Interviewer: What surface does this binder cover?

Designer: A patch of the PTS sugar transporter subunit IIA from Tatumella, where a helix with exposed hydrophobic and acidic side chains runs beside several loops. The structures and binding effects, however plausible, are computed rather than measured.

Interviewer: The target is: MLSDYLNNDRIRVCDRLDNWQQAIELAGEPLLREGVISRRYIEEIIAEHRRTGPYYVLAPGVAMPHSRPENGSHGIGLSLLVVKDGVAFGSDGNDPVRLIFLLAAKDADSHISLISSLAELLDDEDNIAQLASGDPDVLHSLIRRY

The starting minibinder, 73 residues long, is: MSLEEAQEELAELLREARSSKGVSVRIIRKIFKSIYKYYIRNAEDDDDDEEEEEYKIKFMEKMIKILRRFMRR

The predicted pose of the binder on its target:
Amino acid sequence: MLSDYLNNDRIRVCDRLDNWQQAIELAGEPLLREGVISRRYIEEIIAEHRRTGPYYVLAPGVAMPHSRPENGSHGIGLSLLVVKDGVAFGSDGNDPVRLIFLLAAKDADSHISLISSLAELLDDEDNIAQLASGDPDVLHSLIRRY
Amino acid sequence: MSLEEAQEELAELLREARSSKGVSVRIIRKIFKSIYKYYIRNAEDDDDDEEEEEYKIKFMEKMIKILRRFMRR
Repeated sequence: MLSDYLNNDRIRVCDRLDNWQQAIELAGEPLLREGVISRRYIEEIIAEHRRTGPYYVLAPGVAMPHSRPENGSHGIGLSLLVVKDGVAFGSDGNDPVRLIFLLAAKDADSHISLISSLAELLDDEDNIAQLASGDPDVLHSLIRRY
Repeated sequence: MSLEEAQEELAELLREARSSKGVSVRIIRKIFKSIYKYYIRNAEDDDDDEEEEEYKIKFMEKMIKILRRFMRR
């Protein structure tokens, strides 16, 4: 269940941010604080974005930043940053991004399972819109169902 | 299922999923394509290890099963 990986300490809501790099850093902060990822993990996501573009912006309004476990993931975790006004990531056709799900997994098998659970949540555009509202009660209720 | 059969089936499903209308299918497709390319296709030195080959097959079977499930929606 997503609630095993995405607790209240790993969910943040803000109105606006200046840029995509700030969004990645803020989204990673809960997992960094808990020791699930290292700072290098965040830095490698940013570096890869600079090299190849926003490879992790996979649907309109939704980003799923991730890197390989050897870049500094020590466990399985998920964080959600909601930016109500949206942030431009430079993605063609998917900007602005309002939902940033930063993924951490320790191996490929757990990575697939976490992605599958997240895809169940995001399969309904009503869920995407409700999550983007940033209402804490809505966020908690939706995440518990998956 | 052989390694080559699993690779071909997954590659075809990833190609088919590209035109899907579903947000979840597009998300899963892009991430699974990256995992496949990095872990399966570019893992070139797998001679002499049947356990590693069997792991790759089971890994791909899991991705195929999940992707098909989402594509049916």

Mutations are in the binder, and the partners they touch are the target's. Ser24, in binder helix 2, touches Ala119 and hydrogen-bonds to Asp123. Does the Ser24 to Ala mutant hold on as well?

Designer: Yes, and it is predicted to do better, becoming the current lead. Alanine keeps both partners, so the hydrogen bond seems dispensable; its helix preference may help.

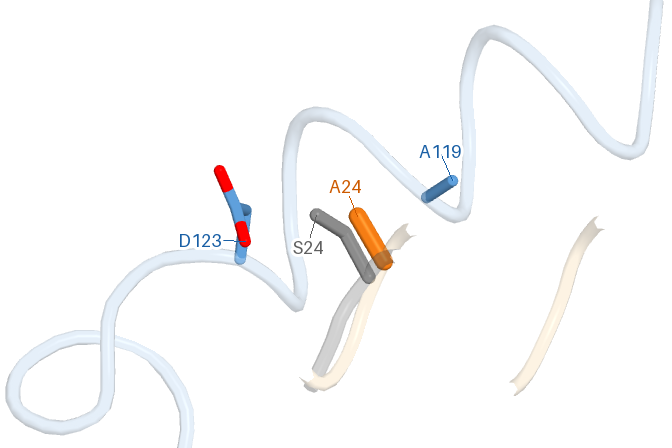
Ser24 to Ala beside Ala119 and Asp123, with the old side chain gray, the new orange and target residues blue. Each close-up shows one of several predicted models, with close polar atoms joined by dashes; a bond that most other predictions lack is treated as absent in the text.

Interviewer: Phe59, in helix 3, rests on Ala108 and Ile112. Is Phe59 to Glu likely to be harmful?

Designer: No, likely beneficial, and it carries forward. Glutamate sits near the like-charged Asp109, while binder Ile31 gains His66. The contacts don't readily explain the improvement.

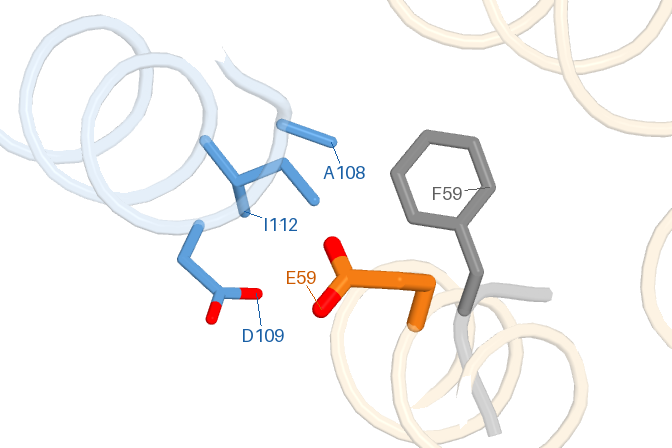
Phe59 to Glu with Ala108, Asp109 and Ile112.

Interviewer: Ile35, in helix 2, meets His111 and Ile112. What is the net effect of Ile35 to Leu?

Designer: A large predicted loss. Leucine keeps only His111, suggesting that isoleucine's branching near the backbone fits better against Ile112.

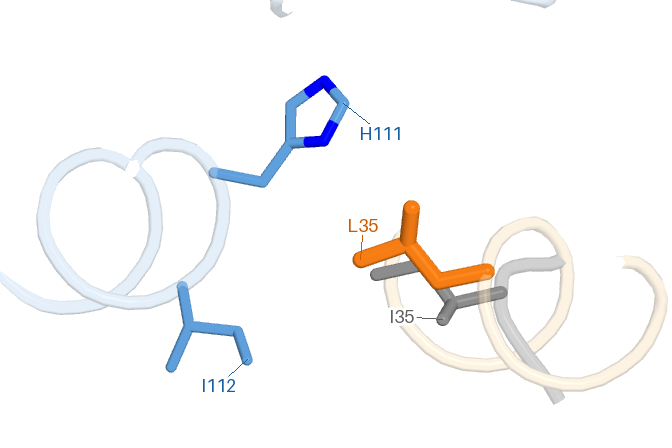
Ile35 to Leu with His111 and Ile112.

Interviewer: Met63, in helix 3, lies against Ile112. Does Met63 to Leu reduce the hold?

Designer: Yes, sharply, in the prediction. Leucine still reaches Ile112, but binder Phe32 loses it and Ile31 loses His66. Branching may disturb neighbouring side chains.

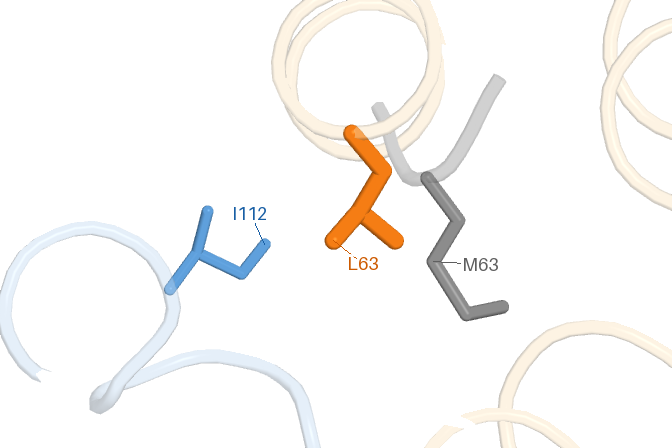
Met63 to Leu with Ile112.

Interviewer: Tyr55, in helix 3, grazes Ala108 and Asp109. Does Tyr55 to Phe improve binding?

Designer: No, predicted binding worsens. The ring settles against Asp109, perhaps a poor neighbour for a wholly nonpolar group, and binder Arg41 approaches the like-charged Arg68.

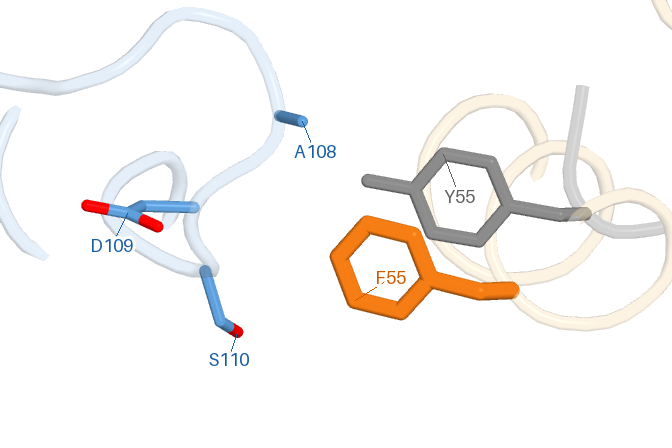
Tyr55 to Phe with Ala108, Asp109 and Ser110.

Interviewer: Arg26, in helix 2, skims Leu58, Ala59 and Pro60. Is Arg26 to Met expected to enhance or reduce affinity?

Designer: Expected to reduce it greatly. Methionine still brushes Leu58 and Ala59, and such faint contacts don't explain the drop.

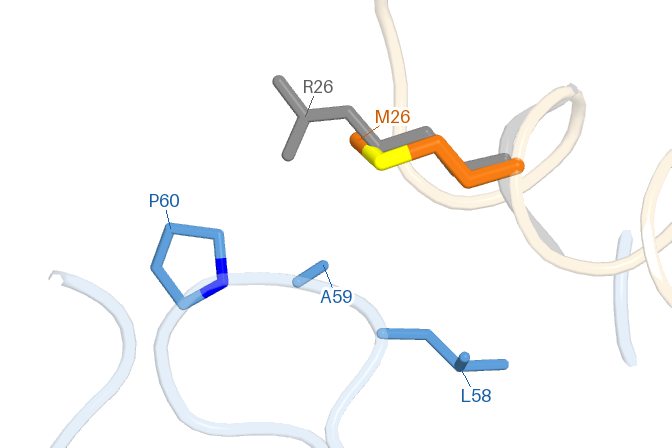
Arg26 to Met with Leu58, Ala59 and Pro60.

Interviewer: Ile28, in helix 2, touches Ala119. Does the Ile28 to Leu mutant hold on as well?

Designer: Yes, and far better by prediction, making it the current lead. Leucine adds Ile115, as does binder Ile27. Fuller hydrophobic packing probably outweighs a lost hydrogen bond from binder Arg69 to Ser116.

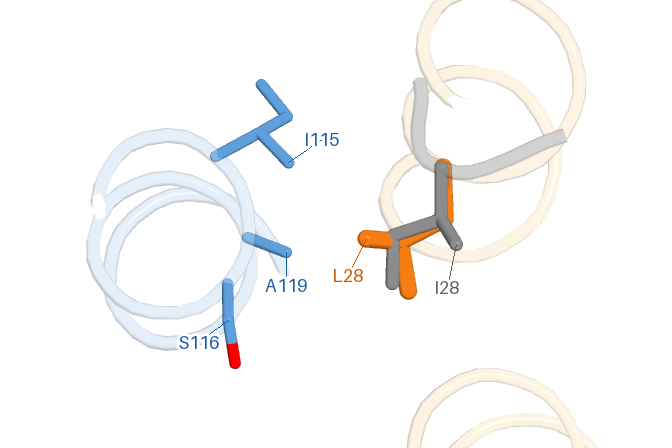
Ile28 to Leu with Ile115, Ser116 and Ala119.

Interviewer: Tyr39, in helix 2, contacts Pro69, Asp107 and Ala108. Is Tyr39 to Phe likely to be harmful?

Designer: Yes, likely very harmful. Phenylalanine leaves those partners for Asp109, so the displaced ring may be the problem.

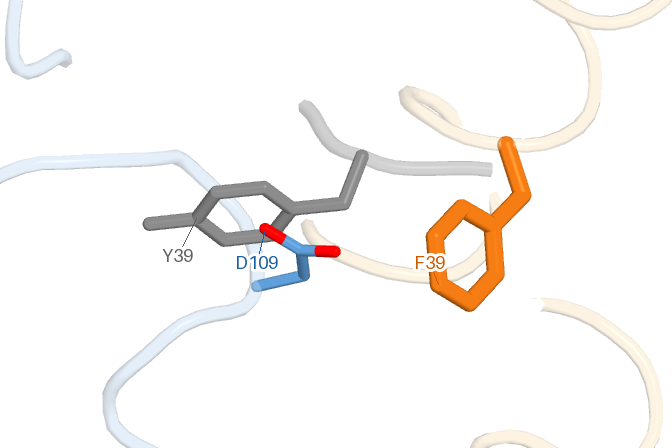
Tyr39 to Phe with Asp109, the old binder overlaid on the new pose.

Interviewer: Ile31, in helix 2, touches Leu58, Met64, His66, His111 and Ile115; Tyr55 brushes Asp107, Ala108 and Asp109. What is the net effect of Ile31 to Leu with Tyr55 to Gln?

Designer: A predicted gain, and both carry forward. Leucine trades Met64 and His111 for Leu103, while glutamine has no steady partner. Binder Glu59 leaves Asp109, and Lys62 adds Ile112 and a hydrogen bond to Ser113. Repacking or eased repulsion could help, but neither mutation can be credited alone.

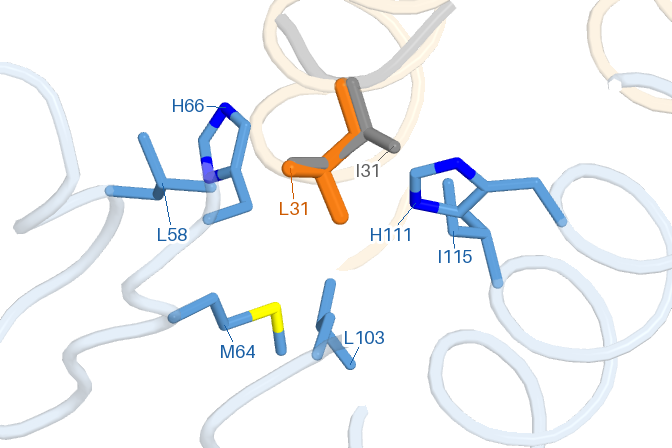
Ile31 to Leu with Leu58, Met64, His66, Leu103, His111 and Ile115.

Interviewer: Val23, in helix 2, touches Ala59. Lys62, in helix 3, has those Ile112 and Ser113 contacts and a salt bridge to Asp109. Does Val23 to Gln with Lys62 to Glu reduce the hold?

Designer: Yes, the modelled hold is reduced. Gln23 hydrogen-bonds to Leu122's backbone and to Asp123, while Glu62 keeps only Ile112. Binder Leu28 and Ile35 lose Ile115, which may matter, though either mutation could be responsible.

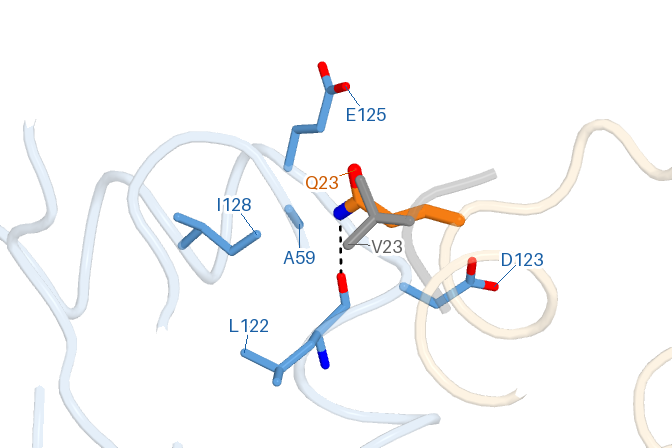
Val23 to Gln with Ala59, Leu122 and Asp123.

Interviewer: Arg69, in helix 3, forms a salt bridge with Glu120. Does Arg69 to Lys improve binding?

Designer: No, it's predicted to be roughly neutral, so arginine stays. Lysine keeps the bridge, suggesting either positive side chain serves.

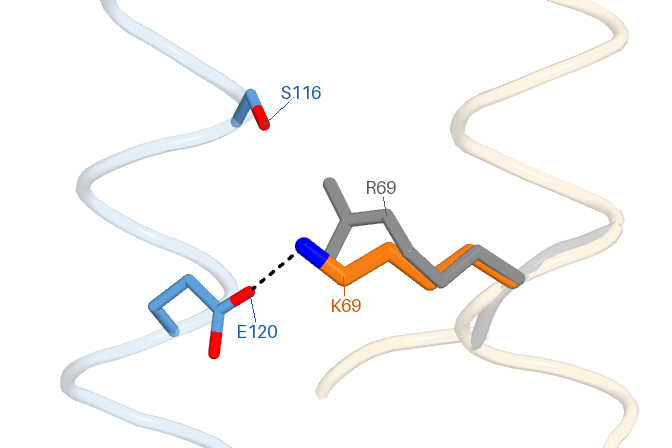
Arg69 to Lys with Ser116 and Glu120.

Interviewer: Is Val23 to Gln alone, beside Ala59, expected to enhance or reduce affinity?

Designer: Expected to reduce it. Glutamine keeps Ala59 and again bonds to Leu122 and Asp123, but binder Leu31 loses His66, Tyr38 loses Pro69 and Arg69 loses its bridge. The new bonds may pull the binder out of position.

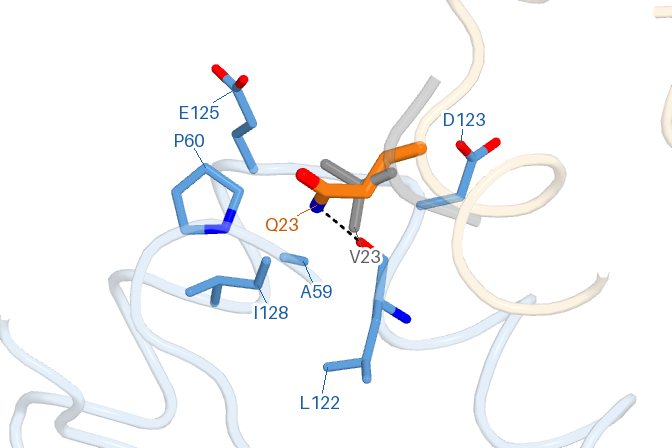
Val23 to Gln with Ala59, Pro60, Leu122 and Asp123.

Interviewer: Tyr39 now touches Pro69, Lys106, Asp107, Ala108 and His111, hydrogen-bonding to His111 and Ala105's backbone. Does a Tyr39 to Phe mutant of the current lead hold on as well?

Designer: Yes, about as well in the prediction, though tyrosine stays. Phenylalanine loses His111 and both bonds but keeps the other partners. Compared with the earlier mutant, this suggests that ring placement matters more than the hydroxyl.

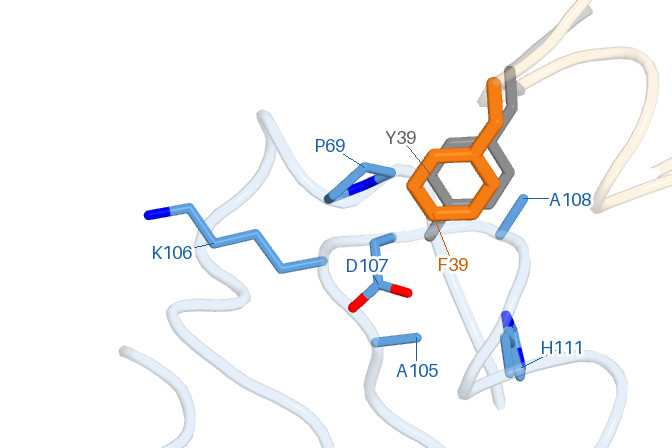
Tyr39 to Phe with Pro69, Ala105, Lys106, Asp107, Ala108 and His111.

Interviewer: Is Tyr39 to Phe in that loop site, plus Lys62 to Glu beside Asp109, Ile112 and Ser113, likely to be harmful?

Designer: No, likely neutral, and neither is kept. The ring stays seated, while Glu62 merely brushes Ile112. Binder Gln55 gains a hydrogen bond to Asp109, perhaps compensating for the lost salt bridge.

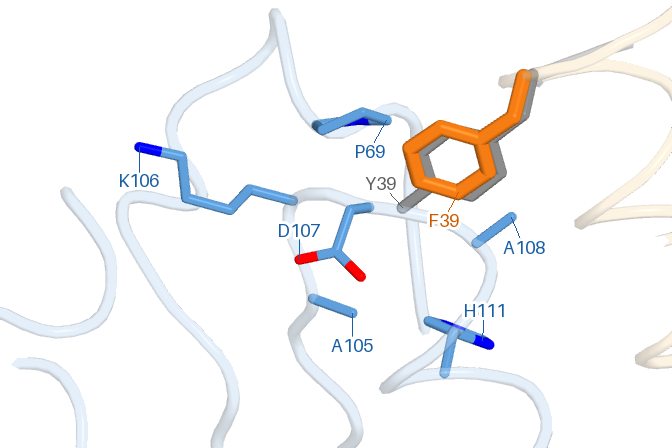
Tyr39 to Phe in the double mutant, with Pro69, Lys106, Asp107 and Ala108.

Interviewer: Asn42, in helix 2, has no steady partner. What is the net effect of Asn42 to Glu?

Designer: Essentially none is predicted, so asparagine stays. Glutamate also finds no partner, which probably explains the tolerance despite some contacts lost elsewhere.

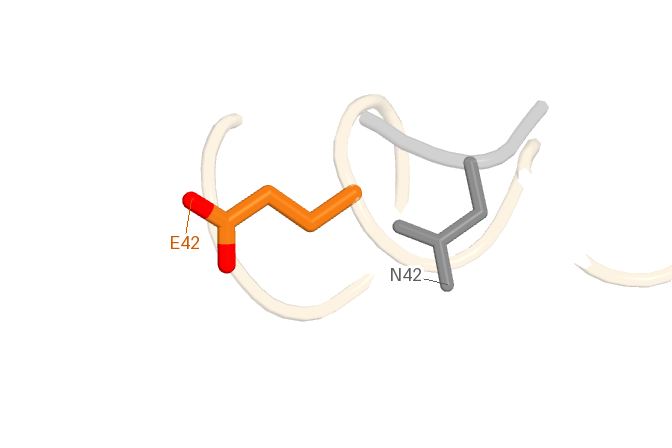
Asn42 to Glu, the old binder overlaid on the new pose, with no target residue close enough to draw.

Interviewer: Ile66, in helix 3, rests on Ser116. Does Ile66 to Leu reduce the hold?

Designer: Yes, the computed hold falls steeply. Leucine keeps Ser116, but binder Leu28 loses Ile115, and Ile35 loses His111 and Ile112. Its shape may unsettle the central packing.

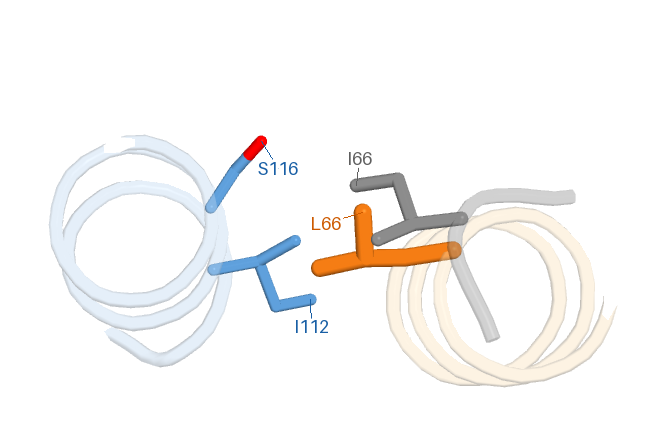
Ile66 to Leu with Ile112 and Ser116.

Interviewer: Phe70, in helix 3, covers Ala119, Glu120 and Asp123. Does Phe70 to Trp improve binding?

Designer: No, predicted binding is worse. Tryptophan loses Ala119, and binder Ser34 and Tyr38 lose His66. The larger ring may tilt the binder.

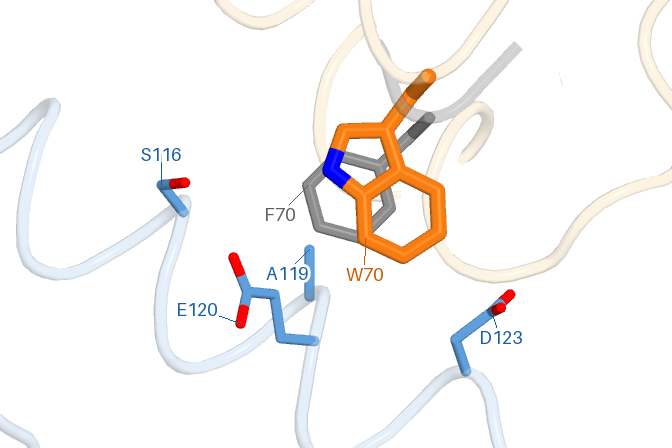
Phe70 to Trp with Ser116, Ala119, Glu120 and Asp123.

Interviewer: Lys30, in helix 2, leans on Leu58. Is Lys30 to Gln expected to enhance or reduce affinity?

Designer: Expected to do neither, so lysine stays. Glutamine also meets Leu58, suggesting that the charge is unnecessary.

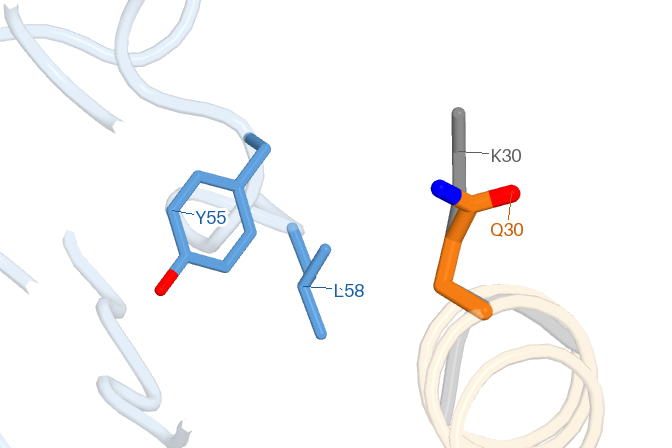
Lys30 to Gln with the target's Tyr55 and Leu58.

Interviewer: Met63 still lies against Ile112. Does the Met63 to Tyr mutant hold on as well?

Designer: No, far less well by prediction. Tyrosine touches Ile112, but binder Ile35 loses Ile112 and Ile115, and Leu28 loses Ile115. Like leucine, it may be unable to mould itself as methionine does.

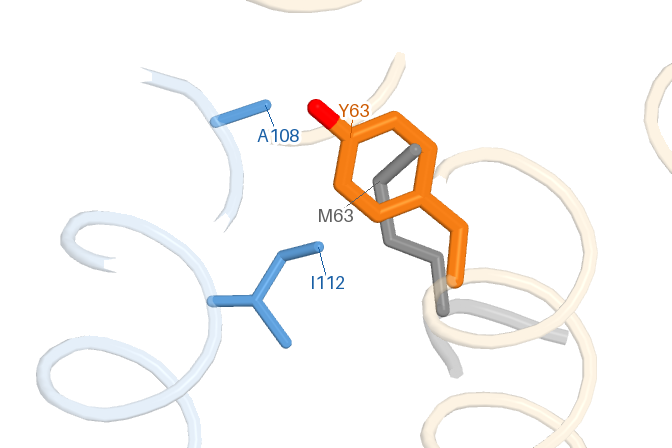
Met63 to Tyr with Ala108 and Ile112.

Interviewer: Which design comes out best?

Designer: The one carrying Ser24 to Ala, Ile28 to Leu, Ile31 to Leu, Tyr55 to Gln and Phe59 to Glu. It is predicted to bind far better than the start, with a confidently modelled interface: MSLEEAQEELAELLREARSSKGVAVRILRKLFKSIYKYYIRNAEDDDDDEEEEEQKIKEMEKMIKILRRFMRR

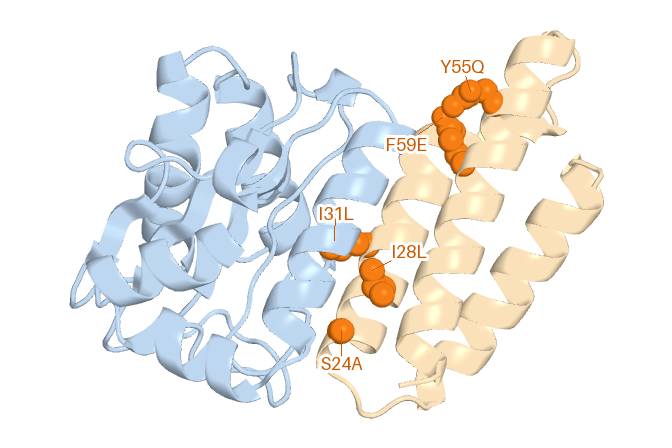
The final complex, target pale blue and binder pale orange, with changed side chains as orange spheres.

Interviewer: What does this target want from a binder?

Designer: The predictions favor closely fitted hydrophobic side chains along the target's Ile112, Ile115 and Ala119. On the binder, that means small Ala24, Leu28, Phe32, Ile35, flexible Met63, Ile66 and Phe70. Binder Ile27 and Leu31 extend the packing toward the target's loops, where Tyr38 and a well-seated ring at 39 meet Pro69.

Positive binder residues at 69 and 73 complement the target's Glu120 and Asp123, while positions 30, 42 and probably 62 allow some latitude. The predictions disfavor leucine at 35, 63 or 66, bulkier rings at 63 or 70, glutamine at 23, methionine at 26 and phenylalanine at 55. Above all, they favor preserving the central packing over adding hydrogen bonds at its edge.